Side-chain replacements in a minibinder against a Flavobacteriales lipocalin-like domain-containing protein

Target sequence: MRHLIPIIAAILFFSSCDSSKMKETPTSQFVGTWKLTDRGMFDGIEMKVSQNDKGEIKGVVTRLNDDKYVQMFMEEGDLLLSGVKRNSNFEFVVSEKKIAAPLFSAYGQGTTNEFKATFKNENTILLGGKGQSGSYVRVNSTSN

Starting binder sequence: MKNLSKKEKNIQLFREYFKGNPELPEKYLKYLSGEPISEEDLKELDEAFEKFQEFVKKIFEKE

Predicted structure:
């Protein structure tokens, strides 16, 4: 018949491949290109999110929108997603750099916003937090 | 001394342009951080920003 024991052994050898049996969102699911959606002045900004050798997740701006404040104070390549921390199997906290961060630090204020983040699905991250909502929506690499 | 990026120059100019105003910088920090502000305050900020944009334009585009 089949591989009851080999299946268990294969899971031990290939556990990096599938998380369905663990019922948790892998942190690597943040990797990819994302568009800020329902975010007011930041609507339509895109960022490329990557994970480094230490497992740290960061996102840099790859496309700006037409907002006048964004055009004045942001550039492609800017660090936007400065960190991700897991809270539970399905909830994270993301740290997002404020636009014009040096202005905030000059007035003795924090330079990041933190949001609770959950995946609605593989392509949509819902953001929750003080005075803000919205989402990151994965940009399809096959577009155009 | 070192050449600042356009973004960095804009942030410096913003600080200098508004440093003499007692209230606008605080309202701007709230708005730029994504905090909700009233429609009246947003109008005030946008009008001030348009004047600031003209100031910046004169500095950079007429170089």
């Amino acid at each position: 018949m089949r591989h009851l024991i080999p299946i268990i052994a294969a899971i031990l050898f290939f556990s990096s491949c599938d998380s369905s049996k663990m019922k948790e969102t892998p942190t690597s699911q943040f990797v990819g290109t994302w568009k800020l959606t329902d975010r007011g002045m930041f609507d339509g900004i895109e960022m490329k999110v990557s994970q480094n050798d230490k497992g740290e997740i960061k996102g840099v701006v790859t496309r700006l929108n037409d907002d006048k404040y964004v055009q004045m104070f942001m550039e492609e390549g800017d660090l936007l997603l400065s960190g991700v921390k897991r809270n539970s199997n399905f909830e994270f906290v993301v740290s997002e750099k404020k636009i014009a961060a040096p202005l905030f630090s000059a007035y003795g204020q924090g330079t990041t916003n933190e949001f609770k983040a959950t995946f609605k699905n593989e392509n949509t991250i819902l953001l929750g937090g003080k005075g803000q909502s919205g989402s990151y929506v994965r940009v399809n690499s096959t577009s155009n | 001394m070192k050449n600042l990026s356009k973004k960095e120059k804009n942030i410096q100019l913003f600080r200098e342009y508004f440093k003499g105003n007692p209230e606008l910088p605080e309202k701007y920090l709230k708005y730029l951080s994504g905090e909700p502000i009233s429609e009246e305050d947003l109008k005030e900020l946008d009008e001030a920003f348009e004047k600031f944009q003209e100031f910046v334009k004169k500095i950079f585009e007429k170089e």

The site on the lipocalin-like protein centred on two largely helical stretches, Lys68 to Glu75 and Ile99 to Tyr107, together with Met41. The 63-residue binder met it with three helices. All structures and binding effects described here were inferred by computation, not observed in experiments. Each mutant was made from and compared with the working design, meaning the best binder up to that point.

Gln53Phe altered a residue of binder helix 3 that rested on target Met72. Predicted binding was greatly reduced. The phenylalanine still touched Met72, but helix 1 lost contacts with target Asp78, Ala100 and Leu103 and gained others with Tyr107, suggesting that the bulky ring shifted the whole binder.

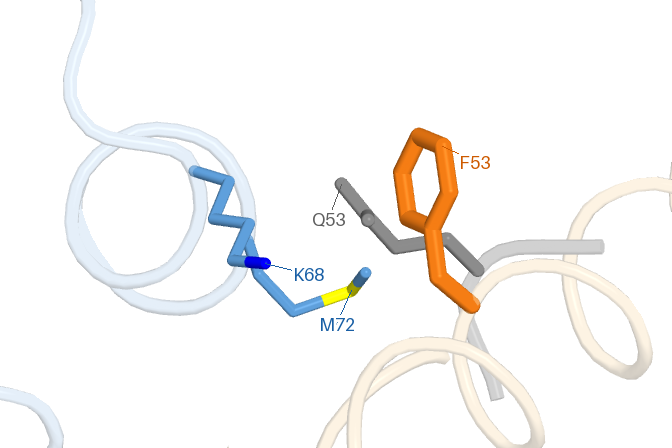
Gln53Phe beside target Lys68 and Met72, with the old side chain gray, the new one orange and target residues blue. These views use one predicted model apiece and draw its polar contacts as dashes; a bond that most other predictions lack is treated as absent in the text.

Binder Phe49, in helix 3, lay against target Lys68, Tyr69, Met72 and Phe73. With Phe49Pro, the modelled interaction became much weaker. Proline reached only Lys68 and Tyr69, and binder Asp46 lost its salt bridge and hydrogen bond to that pair. Both the missing ring and proline's tendency to distort helices probably contributed.

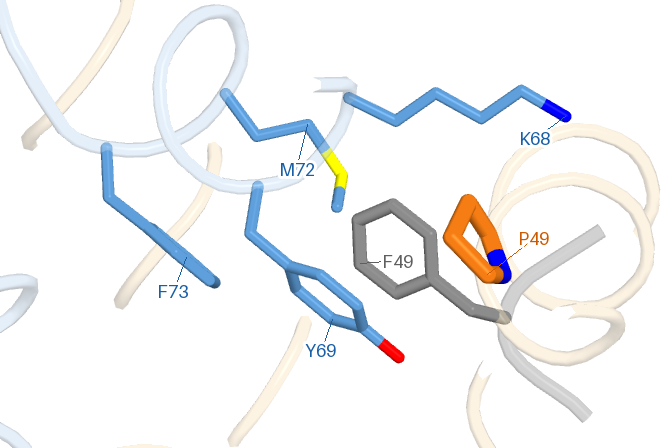
Phe49Pro with target Lys68, Tyr69, Met72 and Phe73.

Leu32Lys replaced a helix 2 leucine that contacted target Met41, Tyr69, Ile99 and Phe104. The mutant came out far behind in the prediction. Lysine kept only Met41 and Tyr69, and binder Tyr31 separated from Tyr69. A charged group appeared poorly suited to this hydrophobic patch.

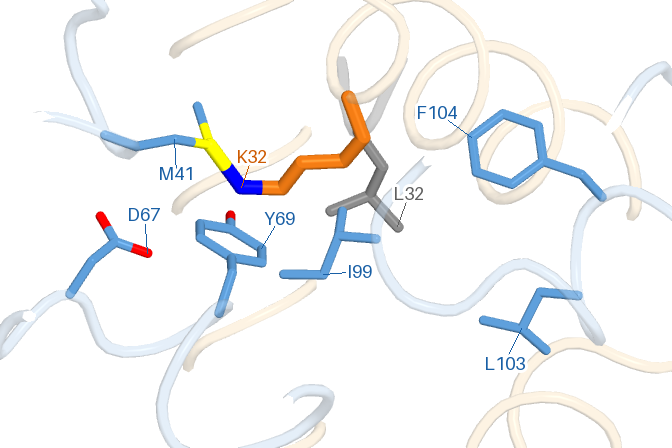
Leu32Lys among target residues including Met41, Tyr69, Ile99 and Phe104.

Lys7Met and Ile11Phe were made together in helix 1. Lys7 had touched target Phe73, Met74, Glu75 and Asp78, with a backbone hydrogen bond to Glu75 and a salt bridge to Asp78; Ile11 had touched target Phe73, Ala100 and Pro102. Predicted affinity was lower. Met7 retained only Phe73, while Phe11 met Pro102 and Leu103. The lost polar bonds may have mattered, although neither replacement was tested alone.

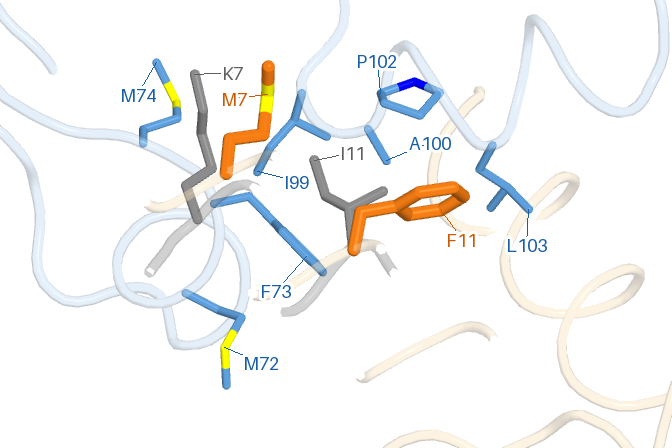
Lys7Met and Ile11Phe near target residues including Phe73, Met74, Pro102 and Leu103.

Val56Ala shortened a helix 3 side chain adjoining target Met72. Predicted binding was essentially unchanged, and valine was kept. Alanine made no stable contact, implying that the original one contributed little.

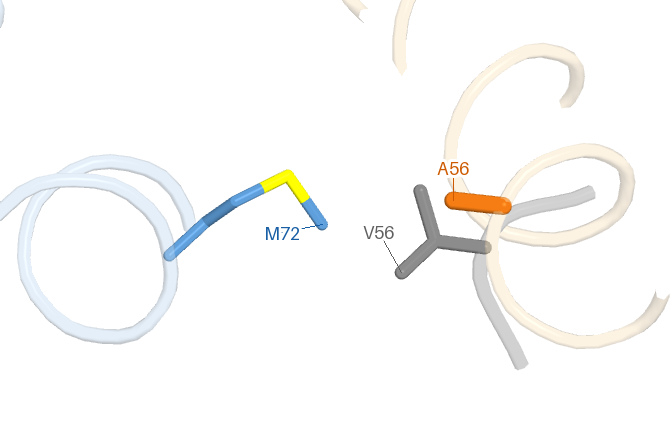
Val56Ala beside target Met72.

Phe14Leu was paired with Leu29Lys. Phe14, in helix 1, had covered target Phe73 and Leu103, and Leu29, in helix 2, had met target Leu103, Phe104 and Tyr107. The predicted effect was strongly negative. The binder could no longer be placed reliably on the target. Removing a ring and adding a charge could each have disrupted this nonpolar region.

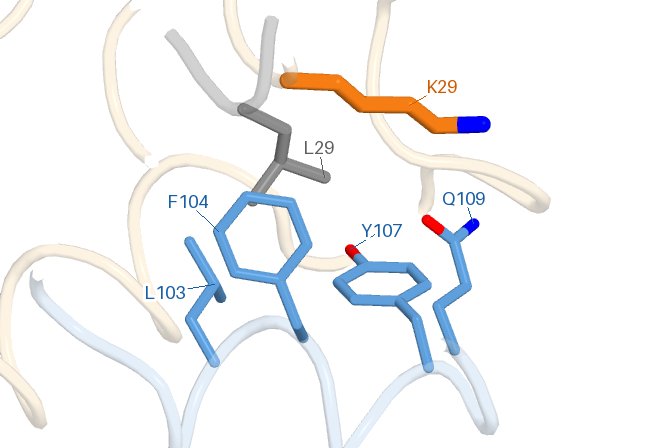
Leu29Lys from the double mutant, with target Leu103, Phe104, Tyr107 and Gln109.

Phe14His changed only the ring facing target Phe73 and Leu103. The modelled interaction weakened. Histidine preserved both contacts, though binder Arg15 lost Leu103. Its smaller, more polar ring was probably a poorer match for these hydrophobic neighbours.

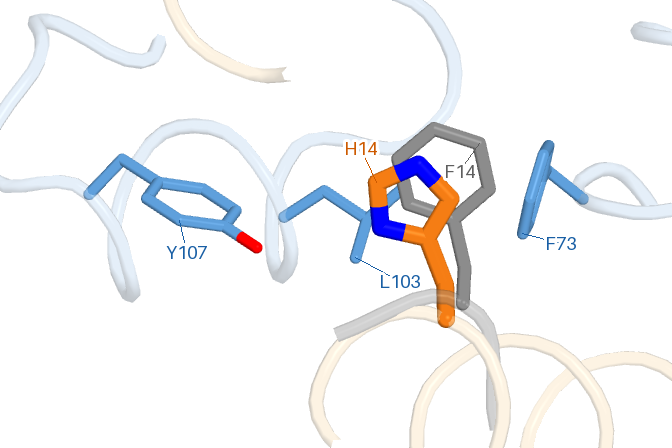
Phe14His with target Phe73, Leu103 and Tyr107.

Glu26Gln neutralized a helix 2 residue that had no persistent target contact. Predicted binding improved, and this mutant became the working design. Gln26 formed a hydrogen bond to target Gln109. The amide, which can both donate and accept hydrogen bonds, may have suited that partner better, or removing the charge may itself have helped.

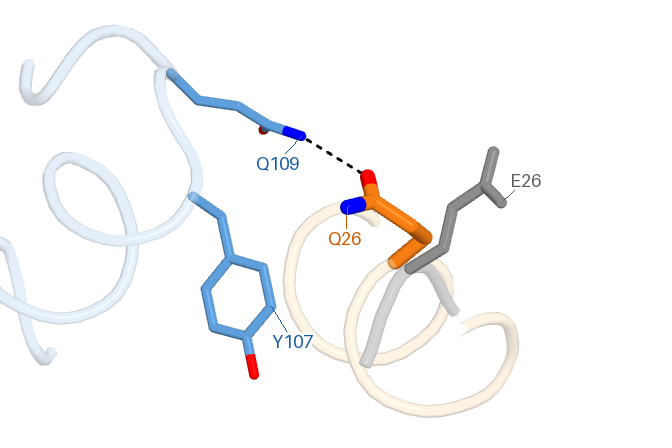
Glu26Gln near target Tyr107 and Gln109.

Tyr31Phe removed the hydroxyl from a helix 2 ring lying on target Met41 and Tyr69. The mutant came out about level in the prediction and was not adopted. Both contacts survived, so the ring seemed sufficient for them.

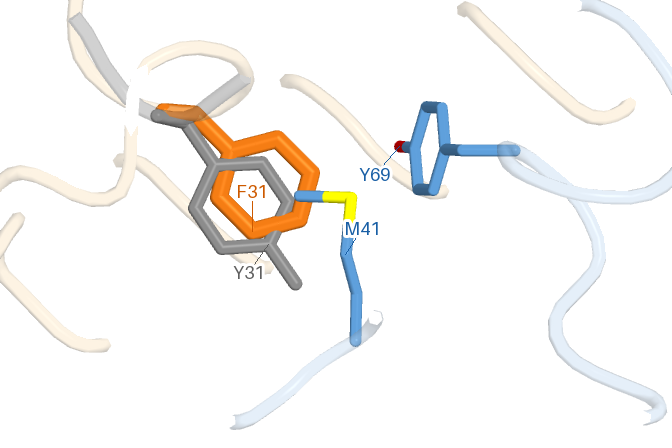
Tyr31Phe against target Met41 and Tyr69.

Glu54Ala trimmed a helix 3 residue with no regular partner on the target. Predicted affinity stayed about the same, and glutamate was retained. Alanine also lacked a partner, consistent with a position outside the interface.

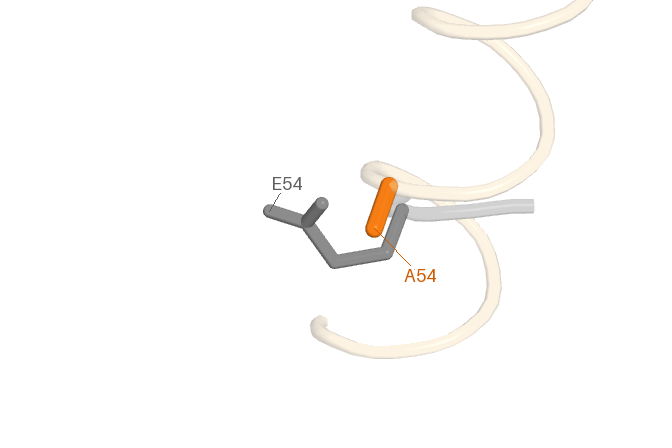
Glu54Ala, with no target residue near enough to be shown.

Binder Pro36 sat in a loop, without lasting target contact. The predicted effect of Pro36Gln was roughly neutral, so proline stayed. Glutamine gained no interaction, which probably explained the indifference.

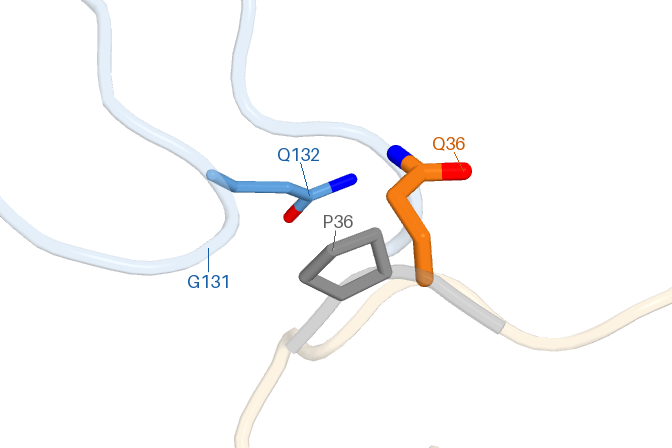
Pro36Gln near target Gly131 and Gln132.

Phe49Leu put an aliphatic side chain in place of the ring that spanned target Lys68, Tyr69, Met72 and Phe73. Predicted binding was reduced. Leucine missed Phe73, and binder Val56 lost Met72. As proline had also missed Phe73, the position seemed to need reach as well as hydrophobicity.

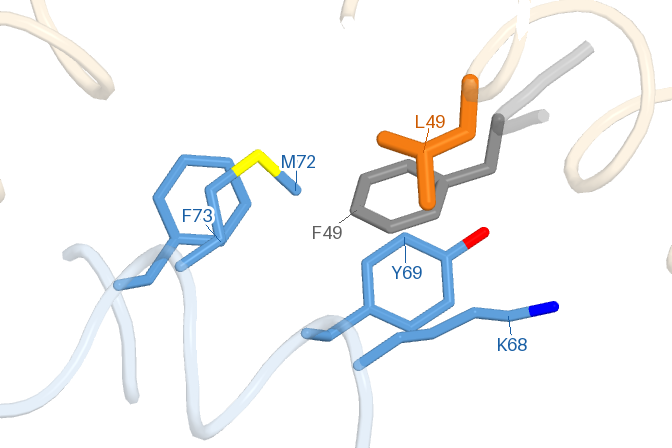
Phe49Leu with target Lys68, Tyr69, Met72 and Phe73.

Phe14Gln exchanged the ring on target Phe73 and Leu103 for an amide. Predicted affinity was much lower, and no dependable binding geometry emerged. Given the milder loss with histidine, this suggested that both ring shape and nonpolar character mattered here.

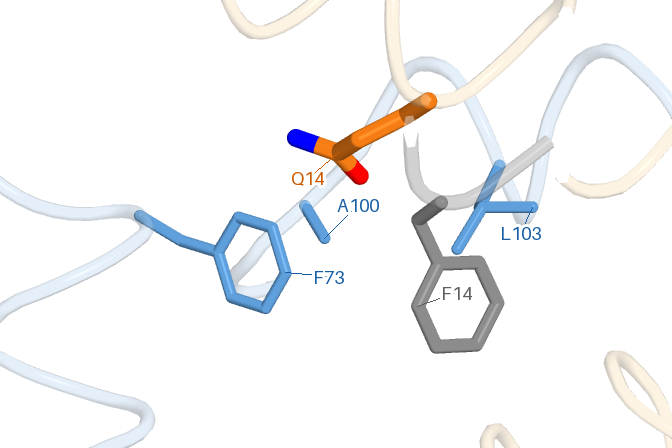
Phe14Gln with target Phe73, Ala100 and Leu103.

Tyr28Met and Leu32His were combined in helix 2, where Tyr28 had touched target Tyr69 and Leu32 had touched target Met41, Tyr69, Ile99 and Phe104. The pair fell far behind in the prediction. Met28 added target Phe73 and Phe104, while His32 traded Tyr69 and Phe104 for target Phe42, Lys98 and a hydrogen bond to Asn113. Binder Leu29 lost target Leu103 and Tyr107. The new contacts apparently did not make up for the disturbed hydrophobic packing, though each replacement's share was unresolved.

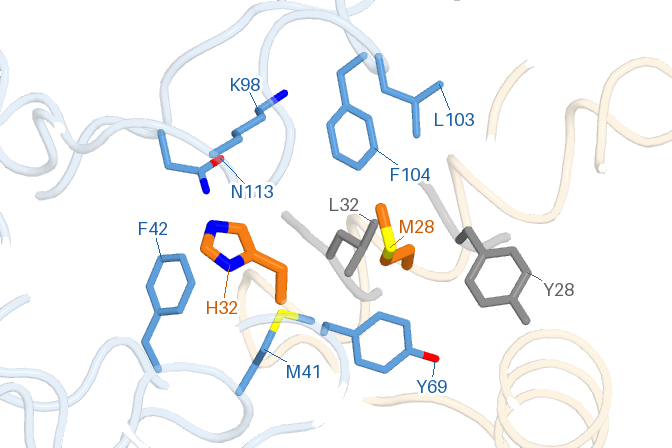
Tyr28Met and Leu32His among target residues including Met41, Phe42, Tyr69, Lys98, Phe104 and Asn113.

Lys7Phe and Phe49Met changed the lysine bonded to target Glu75 and Asp78 and the ring contacting target Lys68, Tyr69, Met72 and Phe73. The modelled interaction grew far weaker. Phe7 had no stable contact, Met49 kept only Tyr69, and binder Asn10 lost its hydrogen bond to the Met72 backbone. Helices 1 and 3 both seemed to loosen, and the loss could not be assigned to either replacement.

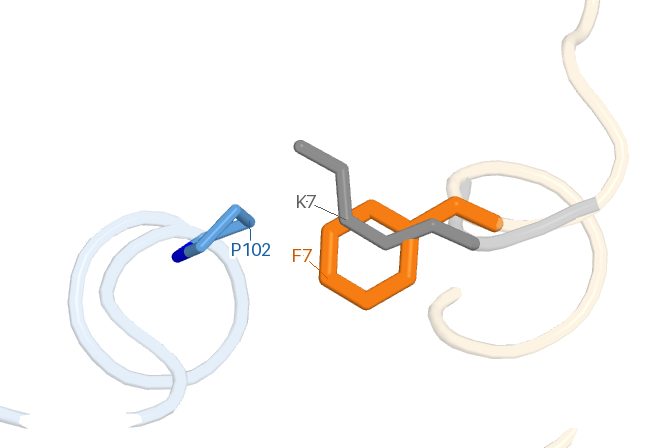
Lys7Phe near target Pro102, with the old binder superimposed on the new pose.

Lys7Ser and Arg15Met changed that same lysine and a helix 1 arginine resting on target Leu103 and Ala106. Predicted affinity was higher, and both entered the working design. Ser7 kept target Phe73, Met74 and Glu75, including the backbone hydrogen bond, and added another hydrogen bond to Glu75. Met15 lay on target Pro102 and Leu103. The salt bridge to target Asp78 disappeared, as did the hydrogen bond from binder Asp46 to target Tyr69. The gain could have come from serine's extra bond, methionine's nonpolar fit, or both.

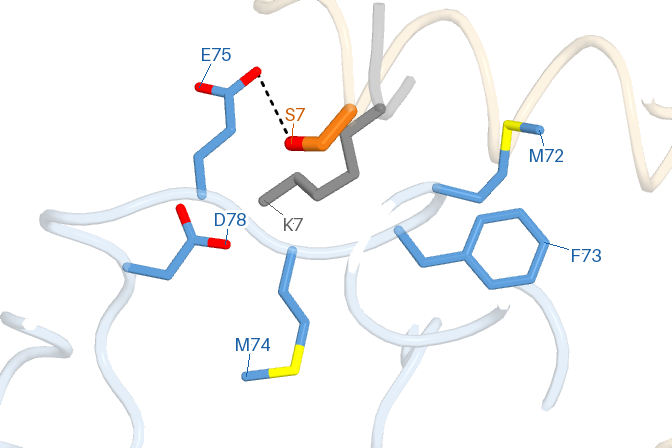
Lys7Ser with target Met72, Phe73, Met74, Glu75 and Asp78.

The best design overall carried Lys7Ser, Arg15Met and Glu26Gln, and came out far ahead of the starting binder in the prediction. Its interface was modelled with confidence, although the bond between binder Gln26 and target Gln109 was not among its contacts, leaving that explanation tentative.

Final binder sequence: MKNLSKSEKNIQLFMEYFKGNPELPQKYLKYLSGEPISEEDLKELDEAFEKFQEFVKKIFEKE

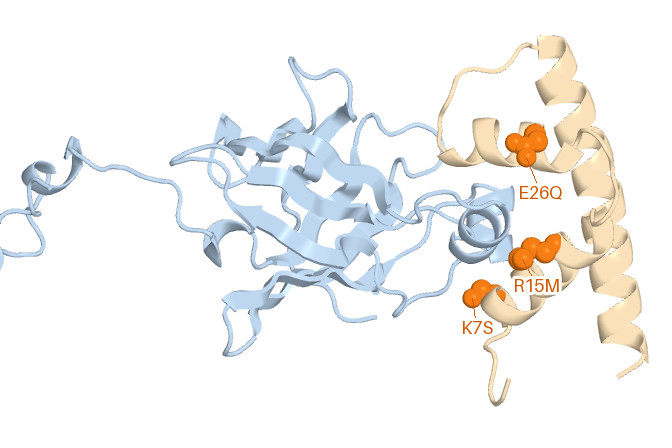
The final complex, with the target pale blue, the binder pale orange and side chains differing from the start as orange spheres.

Overall, the predictions favored a binder that covered the target's hydrophobic surface with Phe14 on Phe73 and Leu103, Phe49 across Tyr69, Met72 and Phe73, and Leu32 among Met41, Ile99 and Phe104. Binder Ile11, Tyr28 and Leu29 completed that face, though they were changed only in pairs. Around it, the favored residues were a neutral amide at binder position 26 and, jointly, a small hydrogen-bonding residue at 7 facing target Glu75 and a nonpolar one at 15. Binder positions 31, 36, 54 and 56 tolerated the replacements tried. The predictions disfavored polar or charged residues at 14 and 32, loss of the ring at 49, phenylalanine at 53, and the combinations that put a large hydrophobic residue at 7.